Designing a minibinder against an Arthrobacter HAD domain-containing protein

This site on a HAD domain-containing protein from Arthrobacter poses a mixed chemical problem. A strand offers backbone groups that need hydrogen-bond partners, hydrophobic side chains beside it need cover from water, and charged residues line the rim.

The target sequence is: MRKVSLYLDVDGVLCPFGAAGVTDWGTRWRMSNAGLLEVAYAGELVESLNTLSRTPGLRCVWLTSWEEMAPEYLCPAIGLAGREWPVLASSGPAGGEGWWKLRALQRDLEETAPDRAVWIDDQL

The starting minibinder is: QLDSLFRNYLLVFDFANGKIRRARLYSGNKPNSSFISTLRKPVFSDDDDDDDDDDLERTVTRTPDGKTITVYRSDKFELKLDENGRIIELRAL

The two are predicted to dock like this:
Amino acid sequence: MRKVSLYLDVDGVLCPFGAAGVTDWGTRWRMSNAGLLEVAYAGELVESLNTLSRTPGLRCVWLTSWEEMAPEYLCPAIGLAGREWPVLASSGPAGGEGWWKLRALQRDLEETAPDRAVWIDDQL
Amino acid sequence: QLDSLFRNYLLVFDFANGKIRRARLYSGNKPNSSFISTLRKPVFSDDDDDDDDDDLERTVTRTPDGKTITVYRSDKFELKLDENGRIIELRAL
Repeated sequence: MRKVSLYLDVDGVLCPFGAAGVTDWGTRWRMSNAGLLEVAYAGELVESLNTLSRTPGLRCVWLTSWEEMAPEYLCPAIGLAGREWPVLASSGPAGGEGWWKLRALQRDLEETAPDRAVWIDDQL
Repeated sequence: QLDSLFRNYLLVFDFANGKIRRARLYSGNKPNSSFISTLRKPVFSDDDDDDDDDDLERTVTRTPDGKTITVYRSDKFELKLDENGRIIELRAL
């Protein structure tokens, strides 16, 4: 079975920023409180991700500045089945250069050696 | 709304023998139906067909110290790999 790792950001991907993002995401927005943060999300997107996350051979991973808040607060707030997904930390070994997400991604790829990696981030 | 058109990037790496065999960029502009379509193709496709990715230019260059660097480039990003296929740099253009 081919192993696929999916690396998922929150901000600008699952939860939009600004009025332009809200307009582009249609009229079926929902609001919820994820801990102390109010978030907007699309229910259809969450349902589709829940279905996708059940794909055999797919490993979903949090790669987000939310870190542990994504499984702990975001997932229950929006109904996303990502509470057990691994979280890649923003802190890393001394001497790390460049973008912390890229360093964390590369370390995880070396450790898990997937056949395919899919990275979703609005900063790319 | 040009900035919103280039959010929700999806970058796909295919590996063989511990090296990146191919890197593909898929651009999405919304987290609704377009985002879902963007997710399903790269995750489910086993095809070696690369007609669906954005045009990535691949070049090979040498550093002054003689090492080889592979560069994948589009109008959205630049990705540099070392001789072992490790990611050296990824930046938005």

Every structure here is computed, and every verdict on binding is inferred from those models rather than measured.

The binder's first strand, Y9 to F15, pairs with target residues D121 to D115. Its first helix lies against target L45, L52 and I120, and its C-terminal region meets target L102 and Q106. Each candidate is made from the incumbent, the best design so far, and compared with it.

The first candidate combines L11S, D14N and R86Y. Binder L11 pairs with and rests against target W119, D14 forms a salt bridge with target R116, and R86 touches target Q106 while bridging to E110. On this target, the set is a probable impairment, and a large one. No reliable pose emerges. Shedding hydrophobic surface and charge pairing together could explain that, but the mutations cannot be separated here.

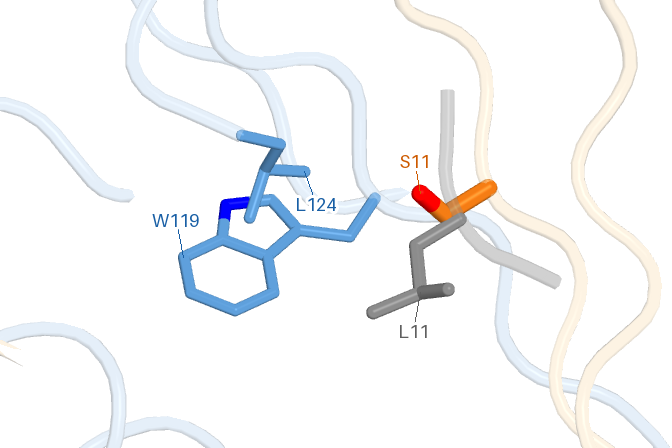
Binder L11S beside target W119 and L124, with the old side chain gray, the new one orange and target residues blue. Throughout, dashed lines are the polar contacts of just the one model drawn; the text follows the consensus of the predictions, so the two can differ.

Next come F13Y and N29V. Binder F13 meets target A117 through both backbone and side chain, while N29 has no stable contact. Think of the pair as a predicted downgrade to binding. The model cannot place the binder with confidence, perhaps because the added hydroxyl is awkward in a nonpolar spot, although N29V may contribute.

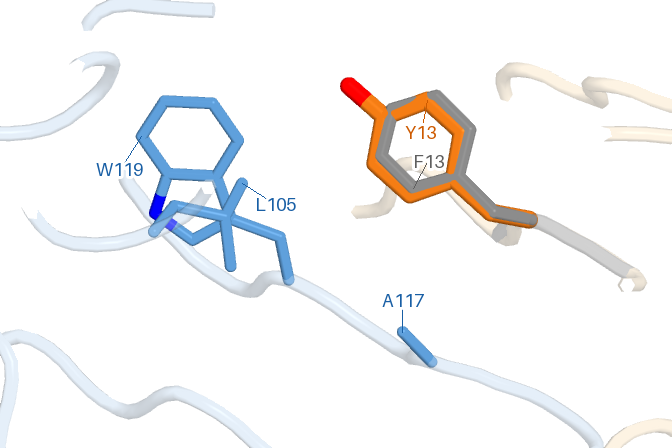
Binder F13Y with target L105, A117 and W119.

Y9F and F13E both alter the pairing strand. Binder Y9 makes a backbone hydrogen bond to target D121 and leans on L124, and binder F13 covers target A117. The computed binding call is a large loss, with no dependable pose. Burying a carboxylate in place of a phenyl ring seems costlier than removing a hydroxyl, though neither change is tested alone.

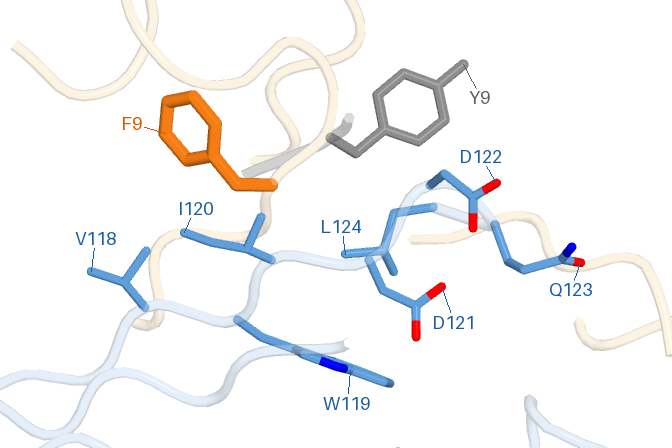
Binder Y9F along target residues V118 to L124.

Another candidate carries F15Y and K30V. Binder F15 nestles among target L109, P114, D115 and R116 and pairs with the D115 backbone, while binder K30 touches target D24. Predicted binding goes sharply down. No trustworthy pose is available to show why; the space around residue 15 may not accept a longer, more polar ring, or the lysine may be missed.

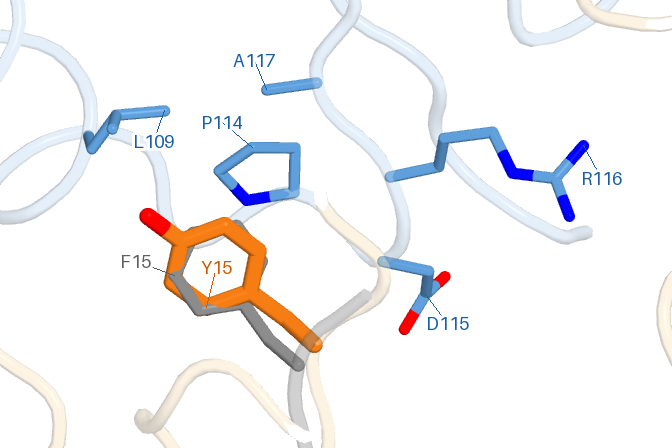
Binder F15Y among target L109, P114, D115 and R116.

P31R and I36F replace a binder proline lying on target W25 and an isoleucine touching target L45 and S48. What this does to modelled binding is essentially nothing. Binder F36 reaches further, to target L49 and L52, and binder L5 picks up target W25. However, R31 finds no lasting partner and binder Y9 loses its backbone bond, so gains and losses may cancel.

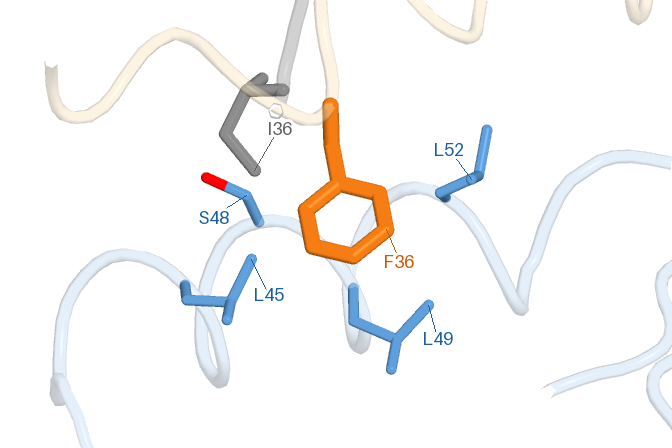
Binder I36F against target L45, S48, L49 and L52.

P42A changes a binder helix residue whose backbone hydrogen-bonds to target R116. The prediction is a probable improvement. The alanine keeps that bond and adds contact with target V118, while binder L39 reaches target L6. Proline lacks an amide hydrogen and constrains the backbone, so removing it plausibly lets the helix settle against the target. This candidate becomes the incumbent.

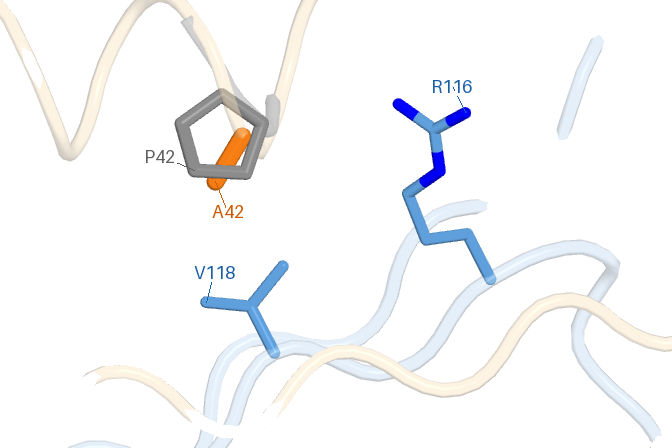
Binder P42A near target R116 and V118.

F6L, V12P and D14G follow. Binder F6 only grazes target G12 and P16, V12 lies against target R116 and V118, and D14 pairs with the charge of that arginine. Consider this a severe downgrade to expected binding. The binder has no convincing placement. I suspect the strand is disrupted, since both proline and glycine tend to destabilize a sheet.

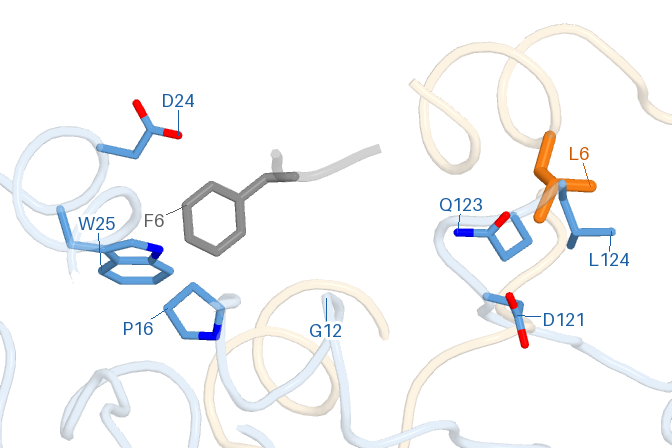
Binder F6L, with the variant laid onto the earlier design's pose, near target G12, P16, D24 and W25.

The next candidate has N32L, I36L and A92N. Binder N32 brushes target W25, I36 sits on target L45 and S48, and A92 has no regular partner. The predicted call is a gain. Binder L32 now covers target W25, E44 and L45, L36 touches target E44 and S48, and N92 hydrogen-bonds to the backbone of target L124. Either the added hydrophobic cover or the new polar contact could be responsible. All three mutations are carried forward.

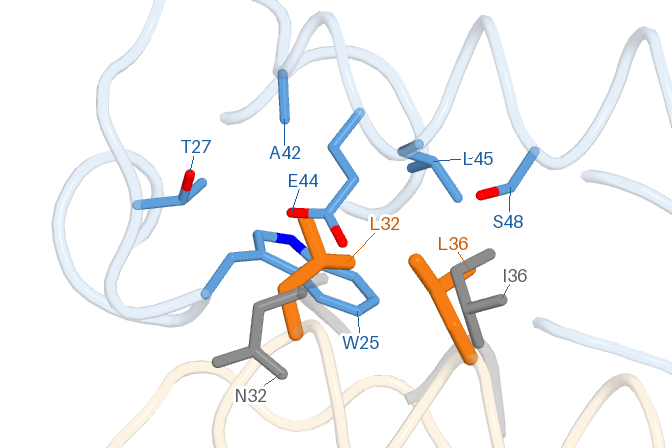
Binder N32L and I36L facing target W25, E44, L45 and S48.

V12L, F35V and I87V resize hydrophobic side chains. Binder V12 contacts target R116 and V118, F35 rests on target I120, and I87 touches target L102 while its backbone bonds to Q106. Computed binding falls steeply. Residue 12 loses target V118, residue 35 disengages, and residue 87 merely skims target Q106. The likely cause is poorer packing in several places at once.

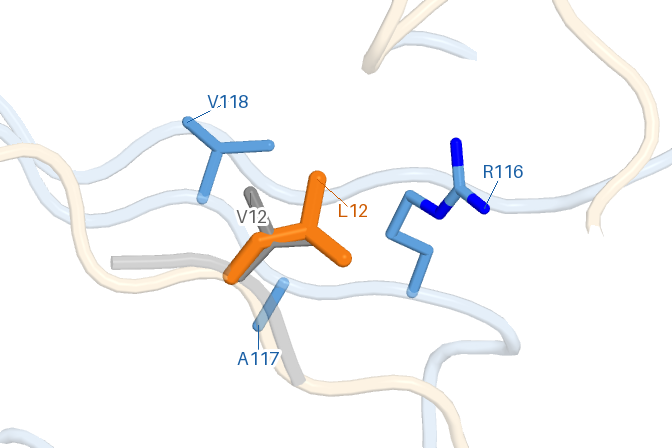
Binder V12L beside target R116, A117 and V118.

D3E and F15L pair a binder loop position lacking stable contacts with the ring that sits among target L109, P114, D115 and R116. Their effect on predicted binding is to improve it. E3 remains free, and L15 retains the same neighbors and backbone bond, so the contacts do not explain the gain. Leucine may simply fit more comfortably, but it is not tested alone. Both mutations join the incumbent.

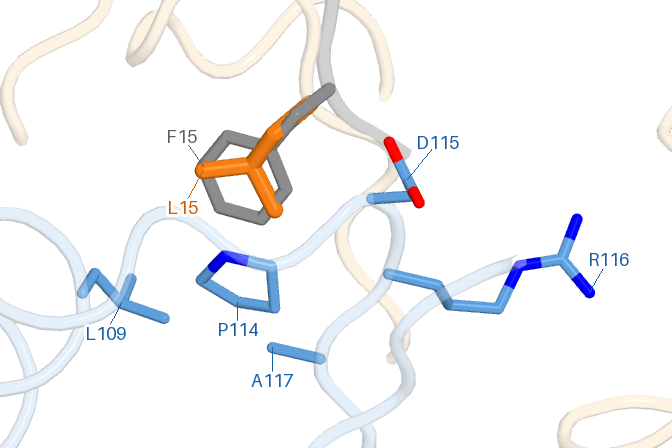
Binder F15L among target L109, P114, D115 and R116.

V12I and R24D both lie near target R116. Binder V12 touches it and V118, while binder R24 holds a like charge close by. The models indicate a probable impairment. The repulsion is gone, but the new aspartate makes no steady contact, and binder residues 10 and 12 both lose target V118. As with leucine, a larger residue at 12 may seat the strand less well.

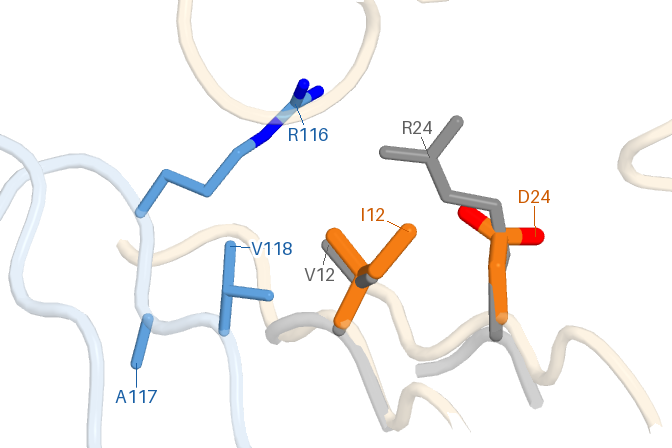
Binder V12I and R24D with target R116, A117 and V118.

F13I and D46G replace the binder ring on target A117 and the aspartate bridging to target R2. Think of this as a major downgrade in modelled binding. I13 keeps its backbone bond but loses the side-chain packing, and G46 hardly reaches the target. Either loss could matter, as could the extra flexibility of glycine.

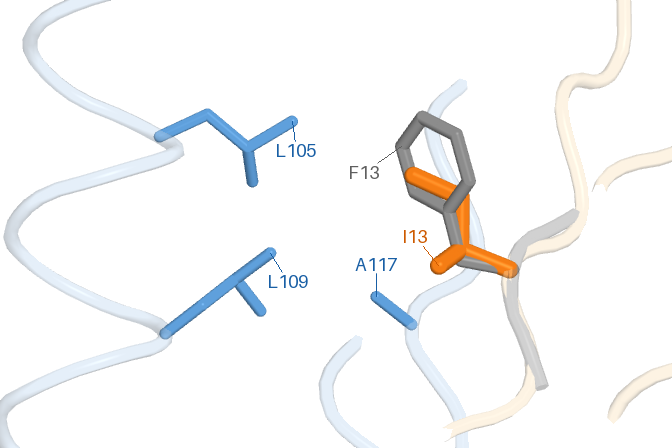
Binder F13I with target L105, L109 and A117.

L25F enlarges a residue in the binder's second strand that has no consistent target contact. The computed call is a loss. The ring reaches target L124, and other contacts appear, but binder N8, L32 and F35 all leave target W25. The added bulk seems to shift the interface at a net cost.

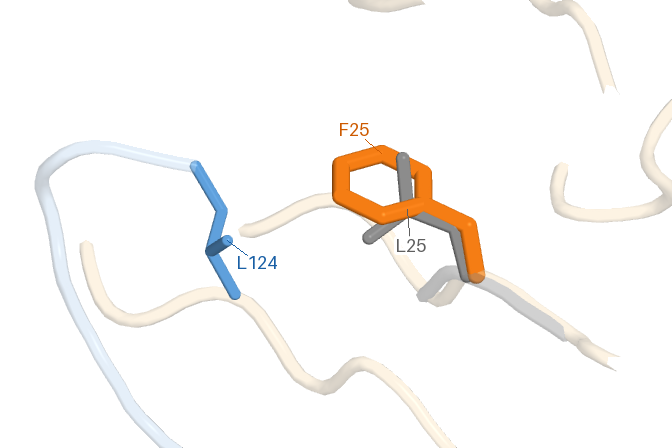
Binder L25F beside target L124.

L11S now returns alone. In the incumbent, binder L11 pairs with the backbone of target W119 and lies against W119 and L124. Predicted binding goes down. Serine preserves the backbone bond but gives up the packing, which suggests that this position needs a hydrophobic side chain as well as strand pairing.

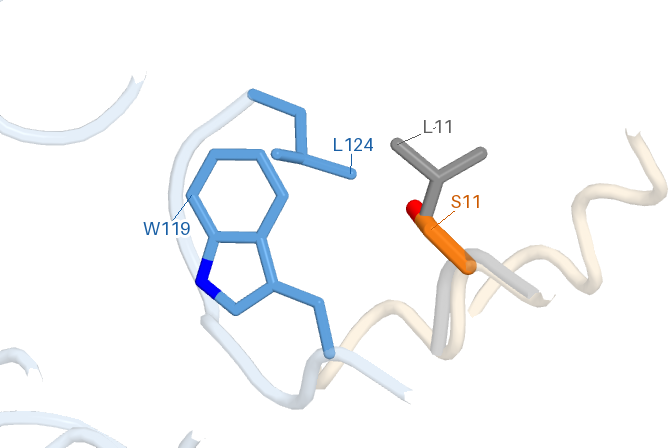
Binder L11S with target W119 and L124.

F13M exchanges the binder ring on target A117 for a flexible nonpolar chain. What it does to expected binding is reduce it. Methionine keeps both kinds of contact with A117, although binder L11 loses target L124 and binder D46 loses its salt bridge. Taken with the tyrosine, glutamate and isoleucine candidates, this suggests a preference for a flat, wholly nonpolar ring.

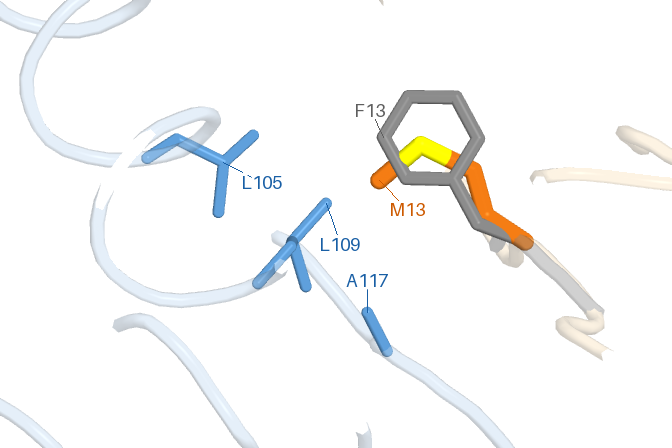
Binder F13M near target L105, L109 and A117.

F6Q and D14Y change a binder ring touching target T23 and the aspartate paired with target R116. In the prediction, this is a probable wash, and the incumbent stays. Q6 disengages, while Y14 lies along R116 and binder R24 no longer crowds that charge. Aromatic packing and reduced repulsion may compensate for the missing salt bridge.

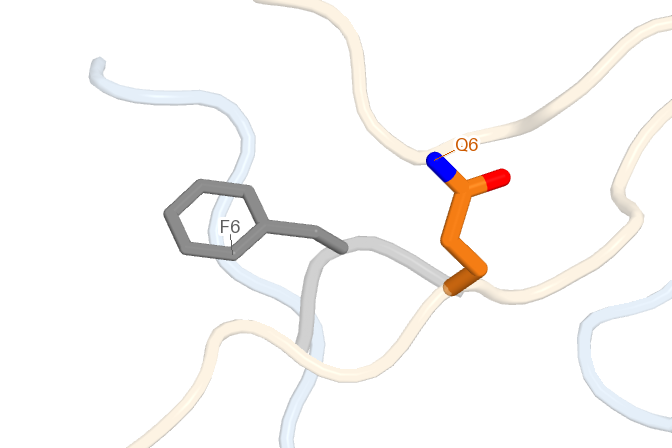
Binder F6Q, with the old binder laid onto the new pose and no target residue close enough to draw.

D54G removes a side chain from an acidic binder loop, at a position with no persistent target contact. Regard it as neutral for predicted binding. The glycine makes no steady contact either. Contacts around target W25 reshuffle and the bridge from binder D46 to target R2 disappears, hinting that this bridge is dispensable.

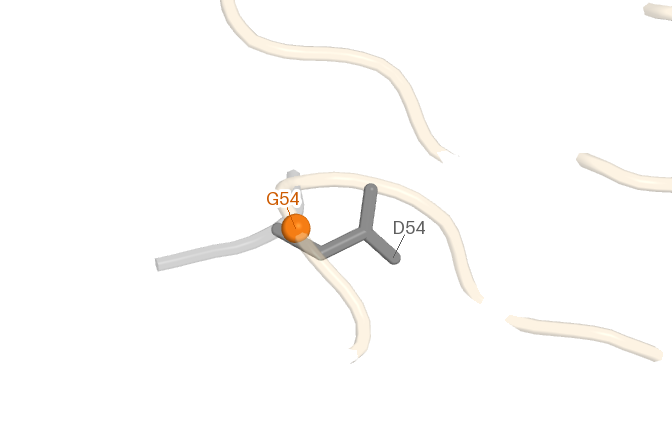
Binder D54G, with no target residue near enough to be shown.

Y9P puts proline at the start of the binder's pairing strand, where tyrosine bonds to the backbone of target D121 and touches L124. The modelled call is no change. P9 loses the bond but keeps the L124 contact, and binder N8 gains a hydrogen bond to the backbone of target D122. This end of the strand appears able to rearrange and compensate.

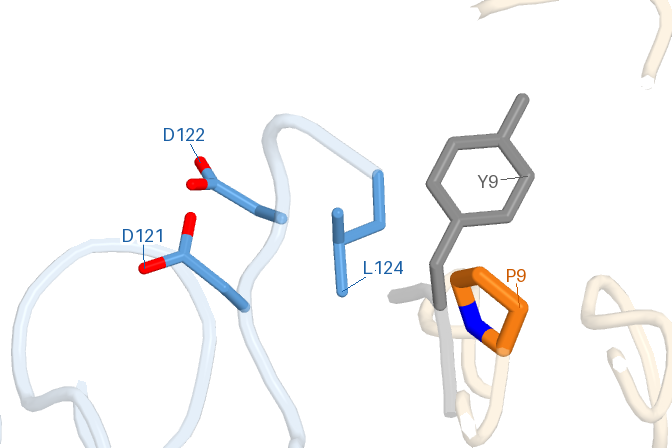
Binder Y9P beside target D121, D122 and L124.

The best design overall carries D3E, F15L, N32L, I36L, P42A and A92N. It has a confidently modelled interface and is predicted to bind far better than the start.

Its sequence is: QLESLFRNYLLVFDLANGKIRRARLYSGNKPLSSFLSTLRKAVFSDDDDDDDDDDLERTVTRTPDGKTITVYRSDKFELKLDENGRIIELRNL

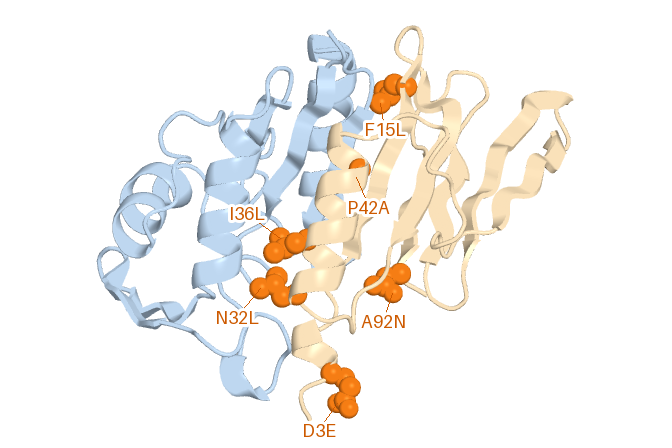
The whole final complex, with the target pale blue, the binder pale orange and side chains that differ from the start as orange spheres.

The predictions favor a binder strand paired with target D115, A117 and W119 and lined with closely fitting nonpolar side chains. The clearest cases, supported by single mutations, are binder L11 against target W119 and L124, and binder F13 against target A117. Valine at 12 and leucine at 15 are also favored, though that evidence comes from combined mutations.

In the binder helix, the models prefer alanine to proline at 42, with L32, F35 and L39 covering target W25, L45, I120 and L52. Leucines at 32 and 36 and asparagine at 92 are favored as a group, and binder I87 is worth keeping against target L102. Binder positions 6, 9 and 54 look more tolerant, and the salt bridges from 14 and 46 seem replaceable. The predictions argue against polar side chains at 11 or 13, proline or glycine in the middle of the pairing strand, extra bulk at 12 or 25, and shrinking the hydrophobic residues at 35 and 87.